Design review of a nanobody against a DNA ligase BRCT domain

The target is the BRCT domain of DNA ligase from Gluconobacter oxydans. The site combines a hydrophobic stretch of its C-terminal helix with a nearby strand and loops bearing polar and charged side chains.

Target sequence: PSEGHLSGKVIVFTGTLTTMSRPEAKAIAERLGAQVTDSVSKKTSLVVLGEKAGSKAKKAAELGIETVDESGWRVLAGL

Starting nanobody: DVQLVESGGGLVQPGGSLRLSCAASESSFSNYDWAWYRQGPGEQRELVAVILADGKTLYADSVKGRFTISRDNAKNMVYLLMSNLRPEDTAVYYCNRLFRGPWGQGTQVTVSS

Co-folded model of the target and the binder:
């Protein structure tokens, strides 16, 4: 089902994840109800920072968007 | 406008227990998901435990089986019961709404013999 505890959240993944691929992370997020986008905006709820995250991390800080690392993403995903 | 007051930290021996408390001045407390984070010296803040509005809980692998997050919607309180503490759990602990919120001052937990 598309409803889950991330319903209504807009998530951006950036950088390289070490425990899963970006497509796998996207699929999990969508199954939990999130929308996944490629760009950080004021609508973004969360930015997941993998290794070597770049300009999207800076944009998140500028807009006050919450960030987590891959460990935090795994918590939110229930993994 | 959320104000957060964390308390309950202290110095404990390895294997000990502590219960952290978080008082939140939030009128819609029951509608939000709440979380505990921690930050060790020179480290980035990491997400430790989440309690969803419906009561479901999620934990980082490093604390599963040892920490229990809970909430009291009537008192606008979030708790973290920490058991079998290890030196690696030493950090300042912060509570917050899961997404977007100001940070409190946190409460220091030190696990050392």
């Amino acid at each position: 089902p598309s409803e889950g505890h991330l319903s209504g959240k807009v998530i951006v993944f950036t950088g390289t994840l070490t425990t899963m691929s970006r497509p796998e992370a996207k699929a999990i997020a969508e199954r939990l109800g999130a929308q996944v986008t490629d760009s950080v905006s004021k609508k973004t709820s969360l930015v997941v920072l993998g290794e070597k995250a770049g300009s999207k991390a800076k944009k998140a800080a500028e807009l006050g968007i919450e960030t987590v690392d891959e460990s935090g993403w795994r918590v939110l995903a229930g993994l | 406008d959320v104000q957060l007051v964390e308390s309950g930290g202290g110095l404990v021996q390895p294997g000990g227990s502590l219960r952290l408390s978080c008082a939140a001045s939030e009128s819609s407390f029951s509608n939000y998901d709440w979380a505990w984070y921690r930050q060790g010296p020179g480290e980035q803040r990491e997400l430790v435990a989440v309690i969803l509005a419906d009561g479901k809980t999620l934990y980082a692998d490093s604390v599963k089986g040892r920490f229990t997050i809970s909430r009291d919607n009537a008192k606008n309180m979030v708790y973290l019961l920490m058991s079998n503490l290890r030196p690696e759990d030493t950090a300042v602990y912060y509570c917050n709404r899961l997404f977007r919120g100001p940070w409190g001052q946190g409460t220091q937990v030190t696990v050392s013999s």

Numbering is sequential along each chain and follows no antibody scheme. All structures and effects on binding are computed, not measured, and reflect how a model judges the predicted interface.

At the start, the binder's framework L47 and CDR2 L58 cover target V75 and L76, while CDR3 F99 lies against target L6, K9 and L46. Binder Y37 hydrogen-bonds to target E66, and binder D61 forms a salt bridge with target R74. Every swap is in the binder, and each candidate is compared with the parent sequence, the best design up to that point, which changes only where stated.

The first candidate pairs L58R, at the leucine on target V75 and L76, with R100S, at a CDR3 arginine that grazes target E66. It ranks lower. R58 keeps target V75, reaches G78 and hydrogen-bonds to H5 and the L76 backbone. Binder V50 settles against target V75, and S100 stays marginal. The new bonds may not repay the lost packing on target L76, though this candidate cannot separate the swaps.

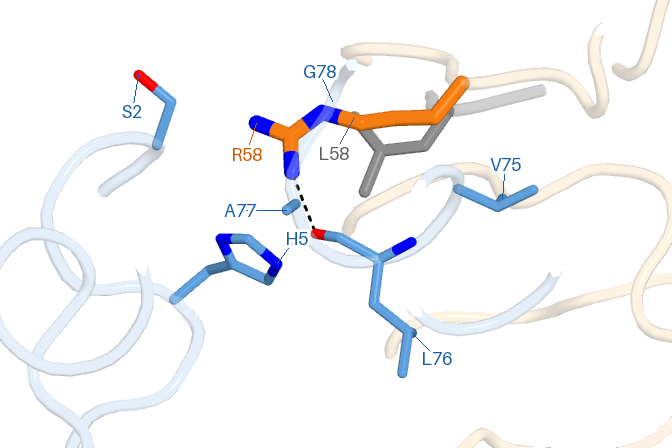
L58R beside target H5, V75, L76 and G78, with the old side chain gray, the new one orange and target residues blue. These views use one predicted model apiece and draw its polar contacts as dashes; the text counts only contacts that most of the models share.

Y59H changes a CDR2 tyrosine that only brushes target V75. The swap is predicted to be neutral and is not kept. Histidine makes the same glancing contact, suggesting that neither ring adds much directly.

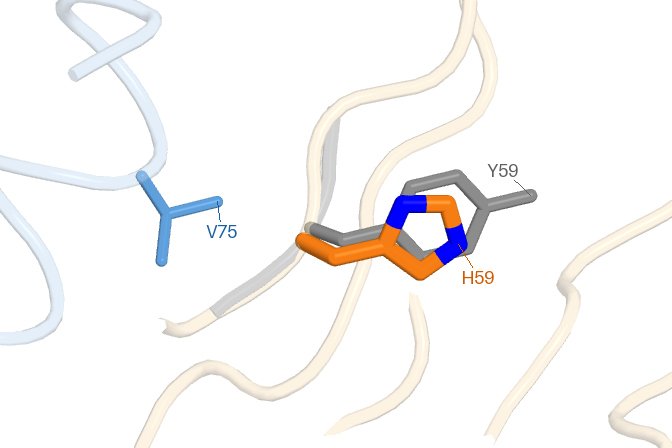
Y59H beside target V75.

V50W enlarges a CDR2 valine in faint contact with target V75. It is predicted to diminish binding sharply, and the model cannot place the binder with confidence. There is probably too little room for an indole ring here.

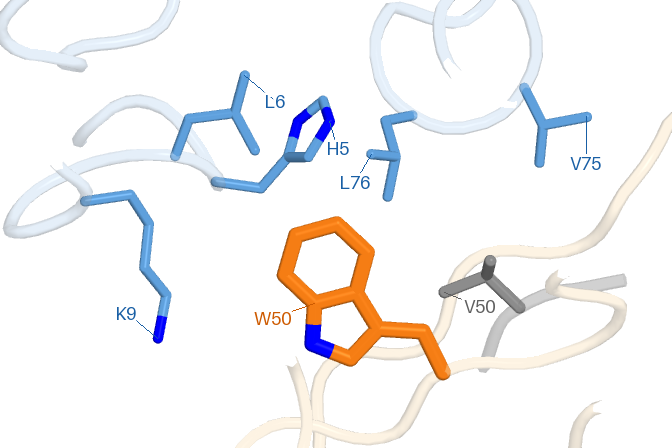
V50W with target H5, L6, K9, V75 and L76.

L52F replaces the CDR2 leucine resting on target H5. This candidate is less likely to bind, by the model. Phenylalanine still meets H5, but binder D61 loses its salt bridge to target R74, so the larger ring may shift how the nanobody sits.

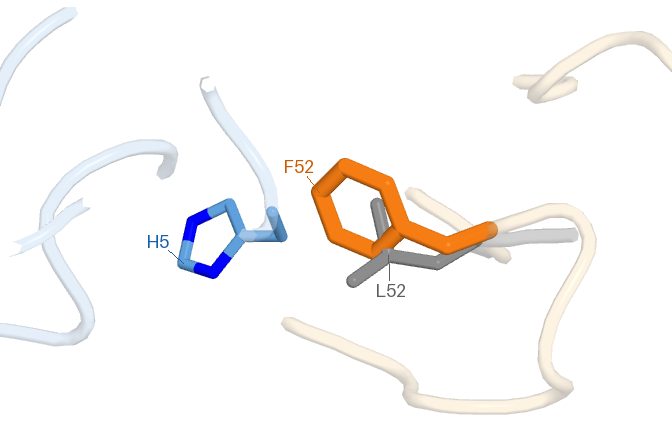
L52F beside target H5.

L52G removes that same side chain from target H5 and is predicted to be deleterious. Glycine makes no lasting contact, which suggests that the leucine's packing is useful.

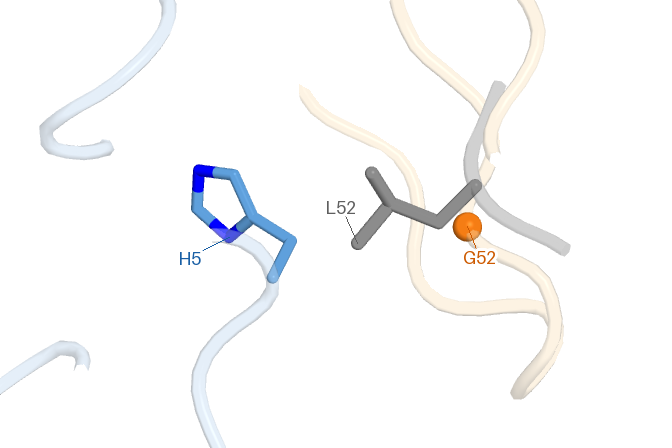
L52G beside target H5.

L58K puts lysine in place of the leucine covering target V75 and L76. It ranks far lower. Lysine retains only V75, and both the binder D61 salt bridge and the hydrogen bond from binder K64 to the target L79 backbone disappear. A charged, flexible chain seems poorly suited to this hydrophobic patch.

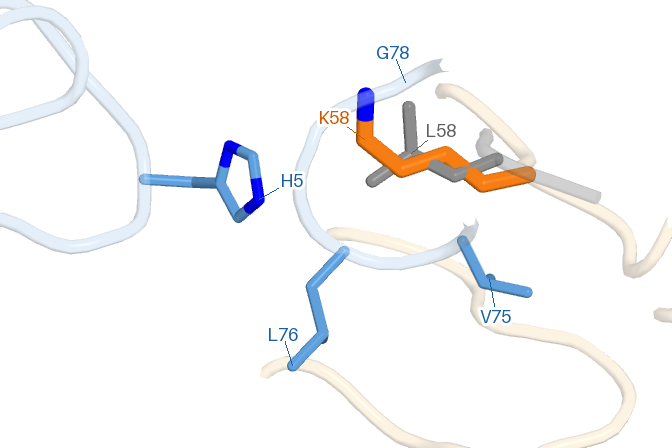
L58K with target H5, V75, L76 and G78.

L58R, now alone, changes the same leucine over target V75 and L76. It is predicted to diminish binding. Arginine again lies against target V75 and G78 and bonds to H5 and the L76 backbone, while the binder D61 salt bridge is lost. The swap is thus unfavorable even without R100S, perhaps because polar bonds substitute poorly for leucine's fit.

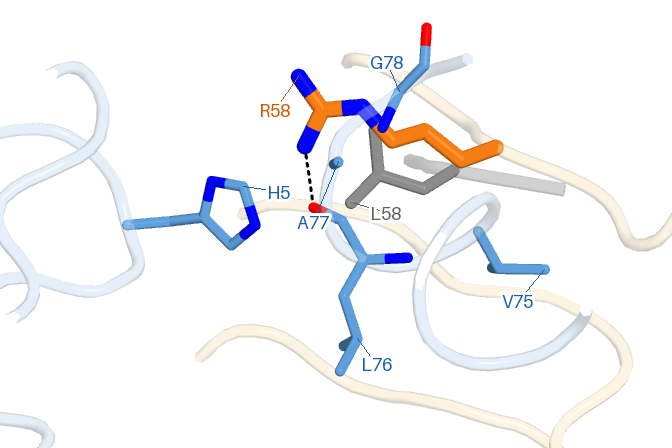
L58R with target H5, V75, L76 and G78.

K56S and F99Y together alter a CDR2 lysine with no stable contact and the phenylalanine on target L6, K9 and L46. The pair is predicted to boost binding and enters the parent sequence. S56 skims target S2, while Y99 keeps K9 and L46 but leaves L6. A hydroxyl may suit this partly polar spot, or shedding the lysine may help; neither swap can be credited alone.

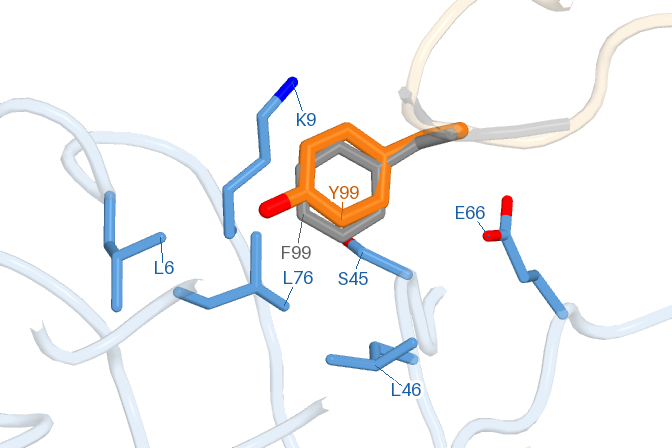
F99Y with target L6, K9, S45, L46 and E66.

L52S and Y59I change the leucine on target H5 and the tyrosine near target V75. By the model, the result is much less likely to bind. No reliable binding arrangement emerges. Serine may forfeit the H5 packing as glycine does, but isoleucine could also contribute.

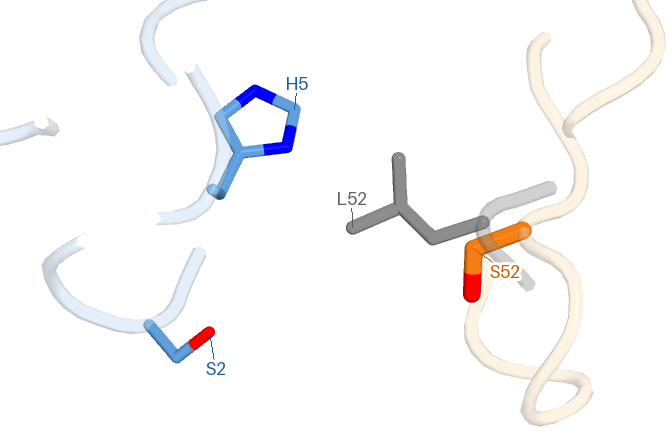
L52S beside target S2 and H5.

N31G alters a CDR1 asparagine that has no persistent contact with the target. The ranking is essentially unchanged, and the parent sequence stands. Glycine makes no steady contact either, consistent with a position outside the interface.

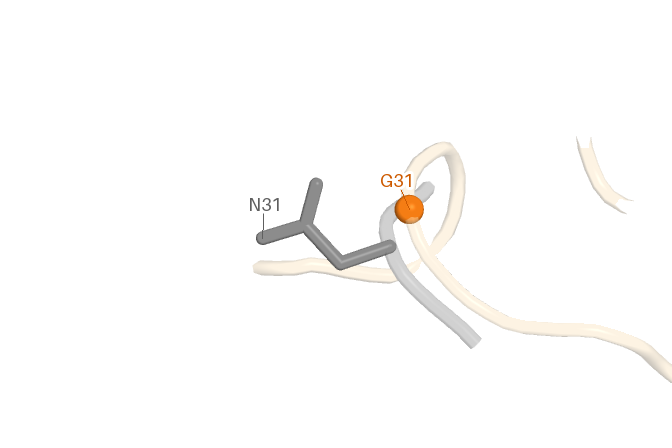
N31G, with no target residue close enough to draw.

T57P puts proline at a CDR2 threonine that does not engage the target. It is predicted to be neutral and is left behind. Proline also stays clear of the target, and the loop apparently tolerates its rigidity.

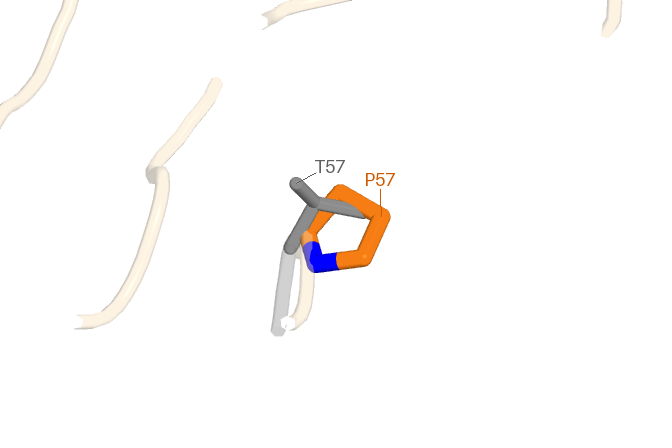
T57P, with no target residue close enough to draw.

L58K returns in the updated parent sequence, where the leucine touches target P1 as well as V75 and L76. It is predicted to be strongly deleterious. This time the model finds no dependable placement, reinforcing the idea that lysine fits this patch badly.

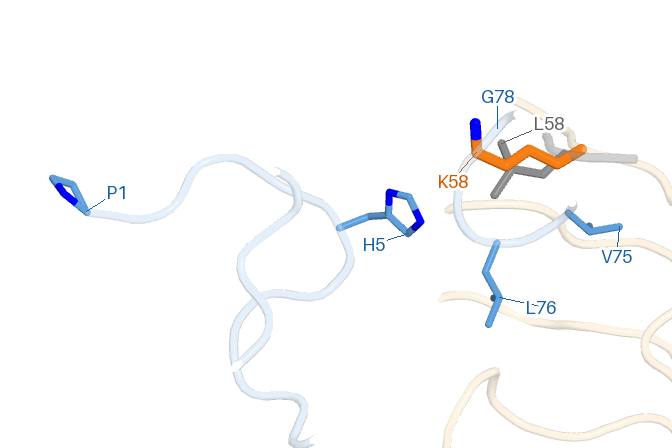
L58K with target P1, H5, V75 and L76.

L52Q and L98V replace the leucine on target H5 and a CDR3 leucine on target L76. The candidate ranks far lower. Both contacts fade to a light touch, and binder Y37 loses its hydrogen bond to target E66. A polar glutamine and a shorter valine plausibly loosen the interface, in unknown shares.

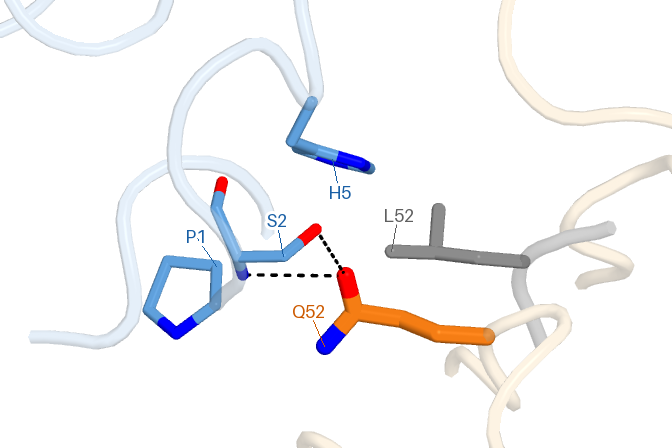
L52Q beside target P1, S2 and H5.

L58F brings an aromatic ring to the leucine position facing target P1, V75 and L76. Predicted binding is greatly diminished, and the modelled complex becomes uncertain. Since phenylalanine is also hydrophobic, leucine's size and shape probably matter along with its lack of charge.

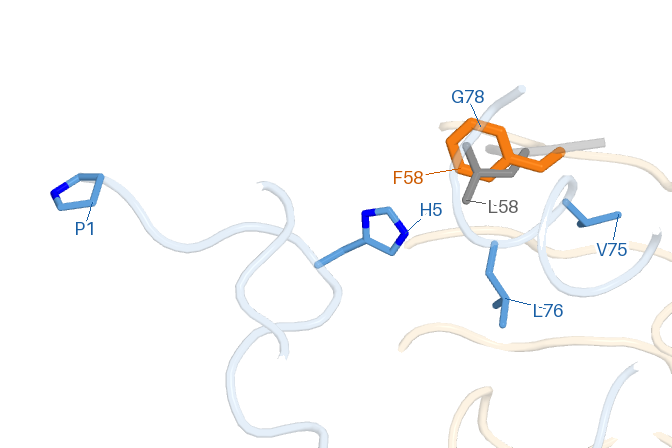
L58F with target P1, H5, V75 and L76.

L98I and R100S change the leucine on target L76 and the arginine that now makes a backbone hydrogen bond to target E66. Together they are predicted to be deleterious. I98 still meets L76, but S100 only grazes E66, and binder L58 slips off target V75. Either isoleucine's branching or the smaller serine might reposition CDR3.

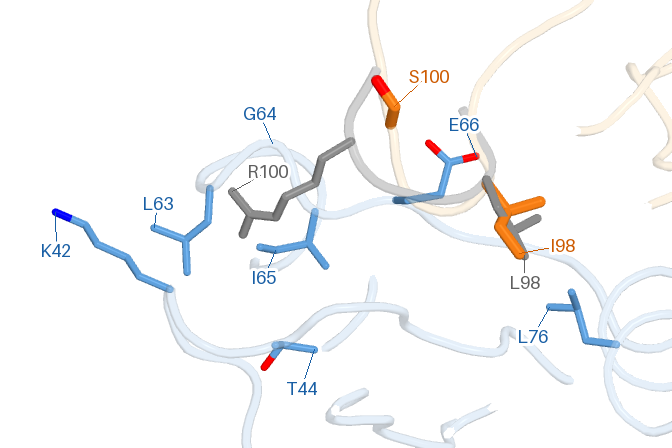
L98I and R100S with target G64, I65, E66 and L76.

R100Y exchanges that arginine, with its backbone bond to target E66, for tyrosine. The swap is predicted to be beneficial and joins the parent sequence. Y100 hydrogen-bonds to target K9, and binder Y99 now supplies a backbone bond to E66. A neutral hydroxyl is probably a better neighbor for the target lysine than another positive charge.

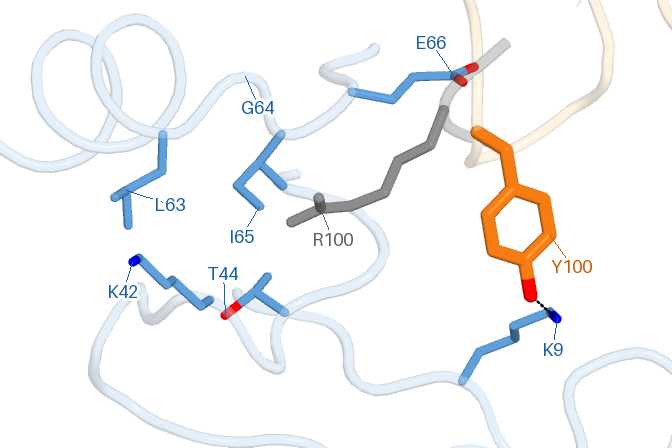
R100Y with target K9, K42, T44 and E66.

Y59N and Y100R replace the tyrosine skimming target V75 and the tyrosine bonded to target K9. This combination ranks lower. N59 remains peripheral, while R100 recovers its backbone bond to target E66 but offers none to K9. Given the preceding candidate, the reversal is the likely cause, although a cost from Y59N cannot be excluded.

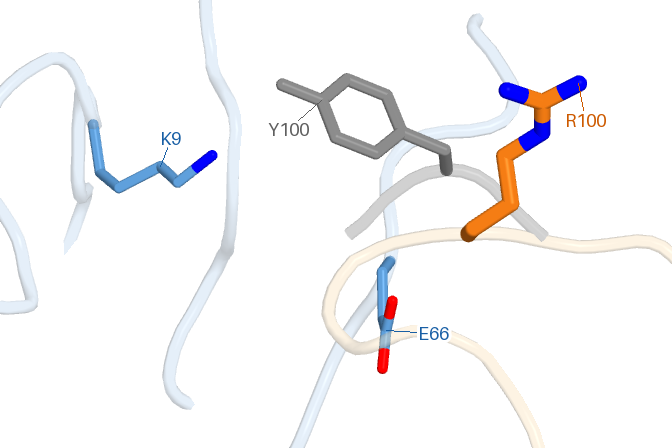
Y100R beside target K9 and E66.

Y99N shrinks the tyrosine that lies against target K9, S45 and L46 and makes a backbone bond to E66. The model finds it far less likely to bind and yields no trustworthy complex. Asparagine presumably cannot cover the surface that an aromatic ring does.

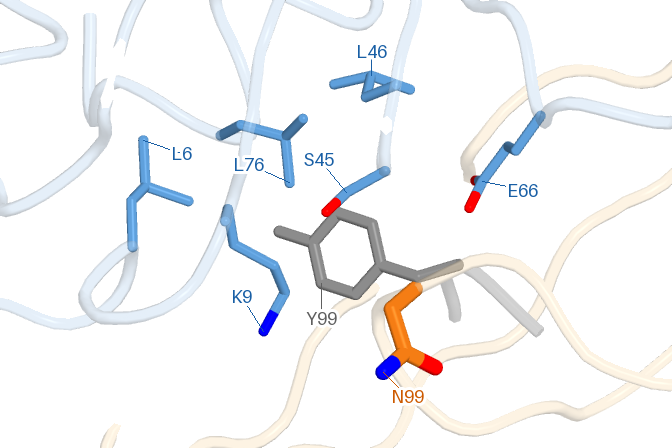
Y99N with target K9, S45, L46 and E66.

G101V adds a side chain at a CDR3 glycine with no regular target contact. It is predicted to boost binding and is carried forward. Valine nestles against target G64, I65 and E66, and binder Y37 gains packing against E66. The small branched group appears to fill unused space and extend the interface.

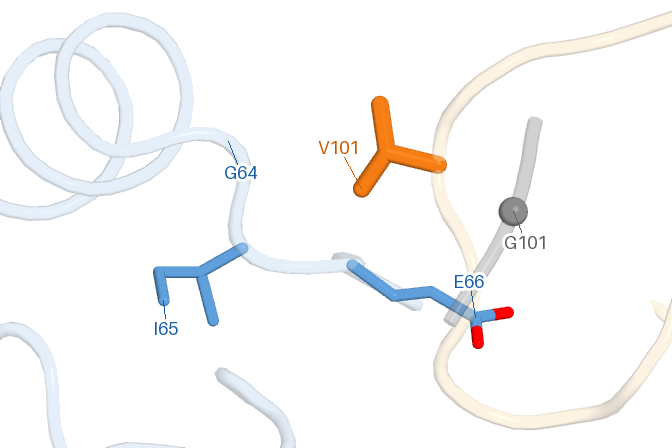
G101V beside target G64, I65 and E66.

The best design overall carries K56S, F99Y, R100Y and G101V. It ranks far higher than the start, and its interface is predicted with confidence.

Final sequence: DVQLVESGGGLVQPGGSLRLSCAASESSFSNYDWAWYRQGPGEQRELVAVILADGSTLYADSVKGRFTISRDNAKNMVYLLMSNLRPEDTAVYYCNRLYYVPWGQGTQVTVSS

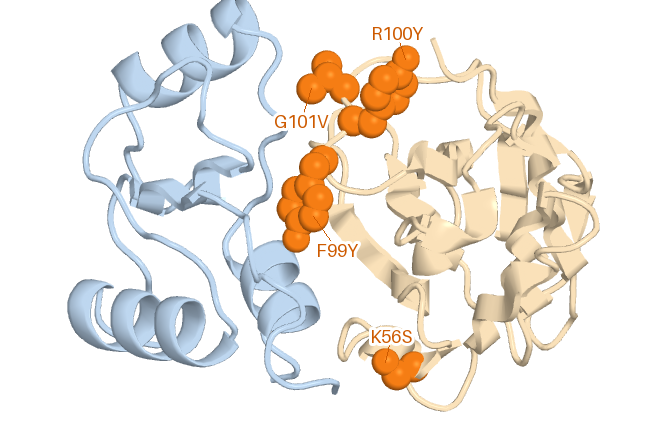
The whole final complex, with the target pale blue, the binder pale orange and side chains that differ from the start as orange spheres.

For this target, the predictions favor aliphatic cover of the helix around V75 and L76, supplied by binder L47, L58 and L98. Leucine at 58 outranks arginine, lysine and phenylalanine, whereas 47 is untested and 98 is changed only in pairs. Leucine is also the preferred residue at binder 52, against target H5. In the final model, binder Y37 and D54 add hydrogen bonds to target E66 and S2, respectively.

In CDR3, the predictions favor an aromatic ring at 99 against target K9 and L46, a tyrosine at 100 that bonds to K9, and a small hydrophobic side chain at 101 against target G64 to E66. Binder positions 31, 57 and 59 tolerate the single swaps tried without gain. The changes to avoid, by the model, are tryptophan at 50, a ring or loss of the side chain at 52, positive charge or aromatic bulk at 58, and a small polar residue at 99.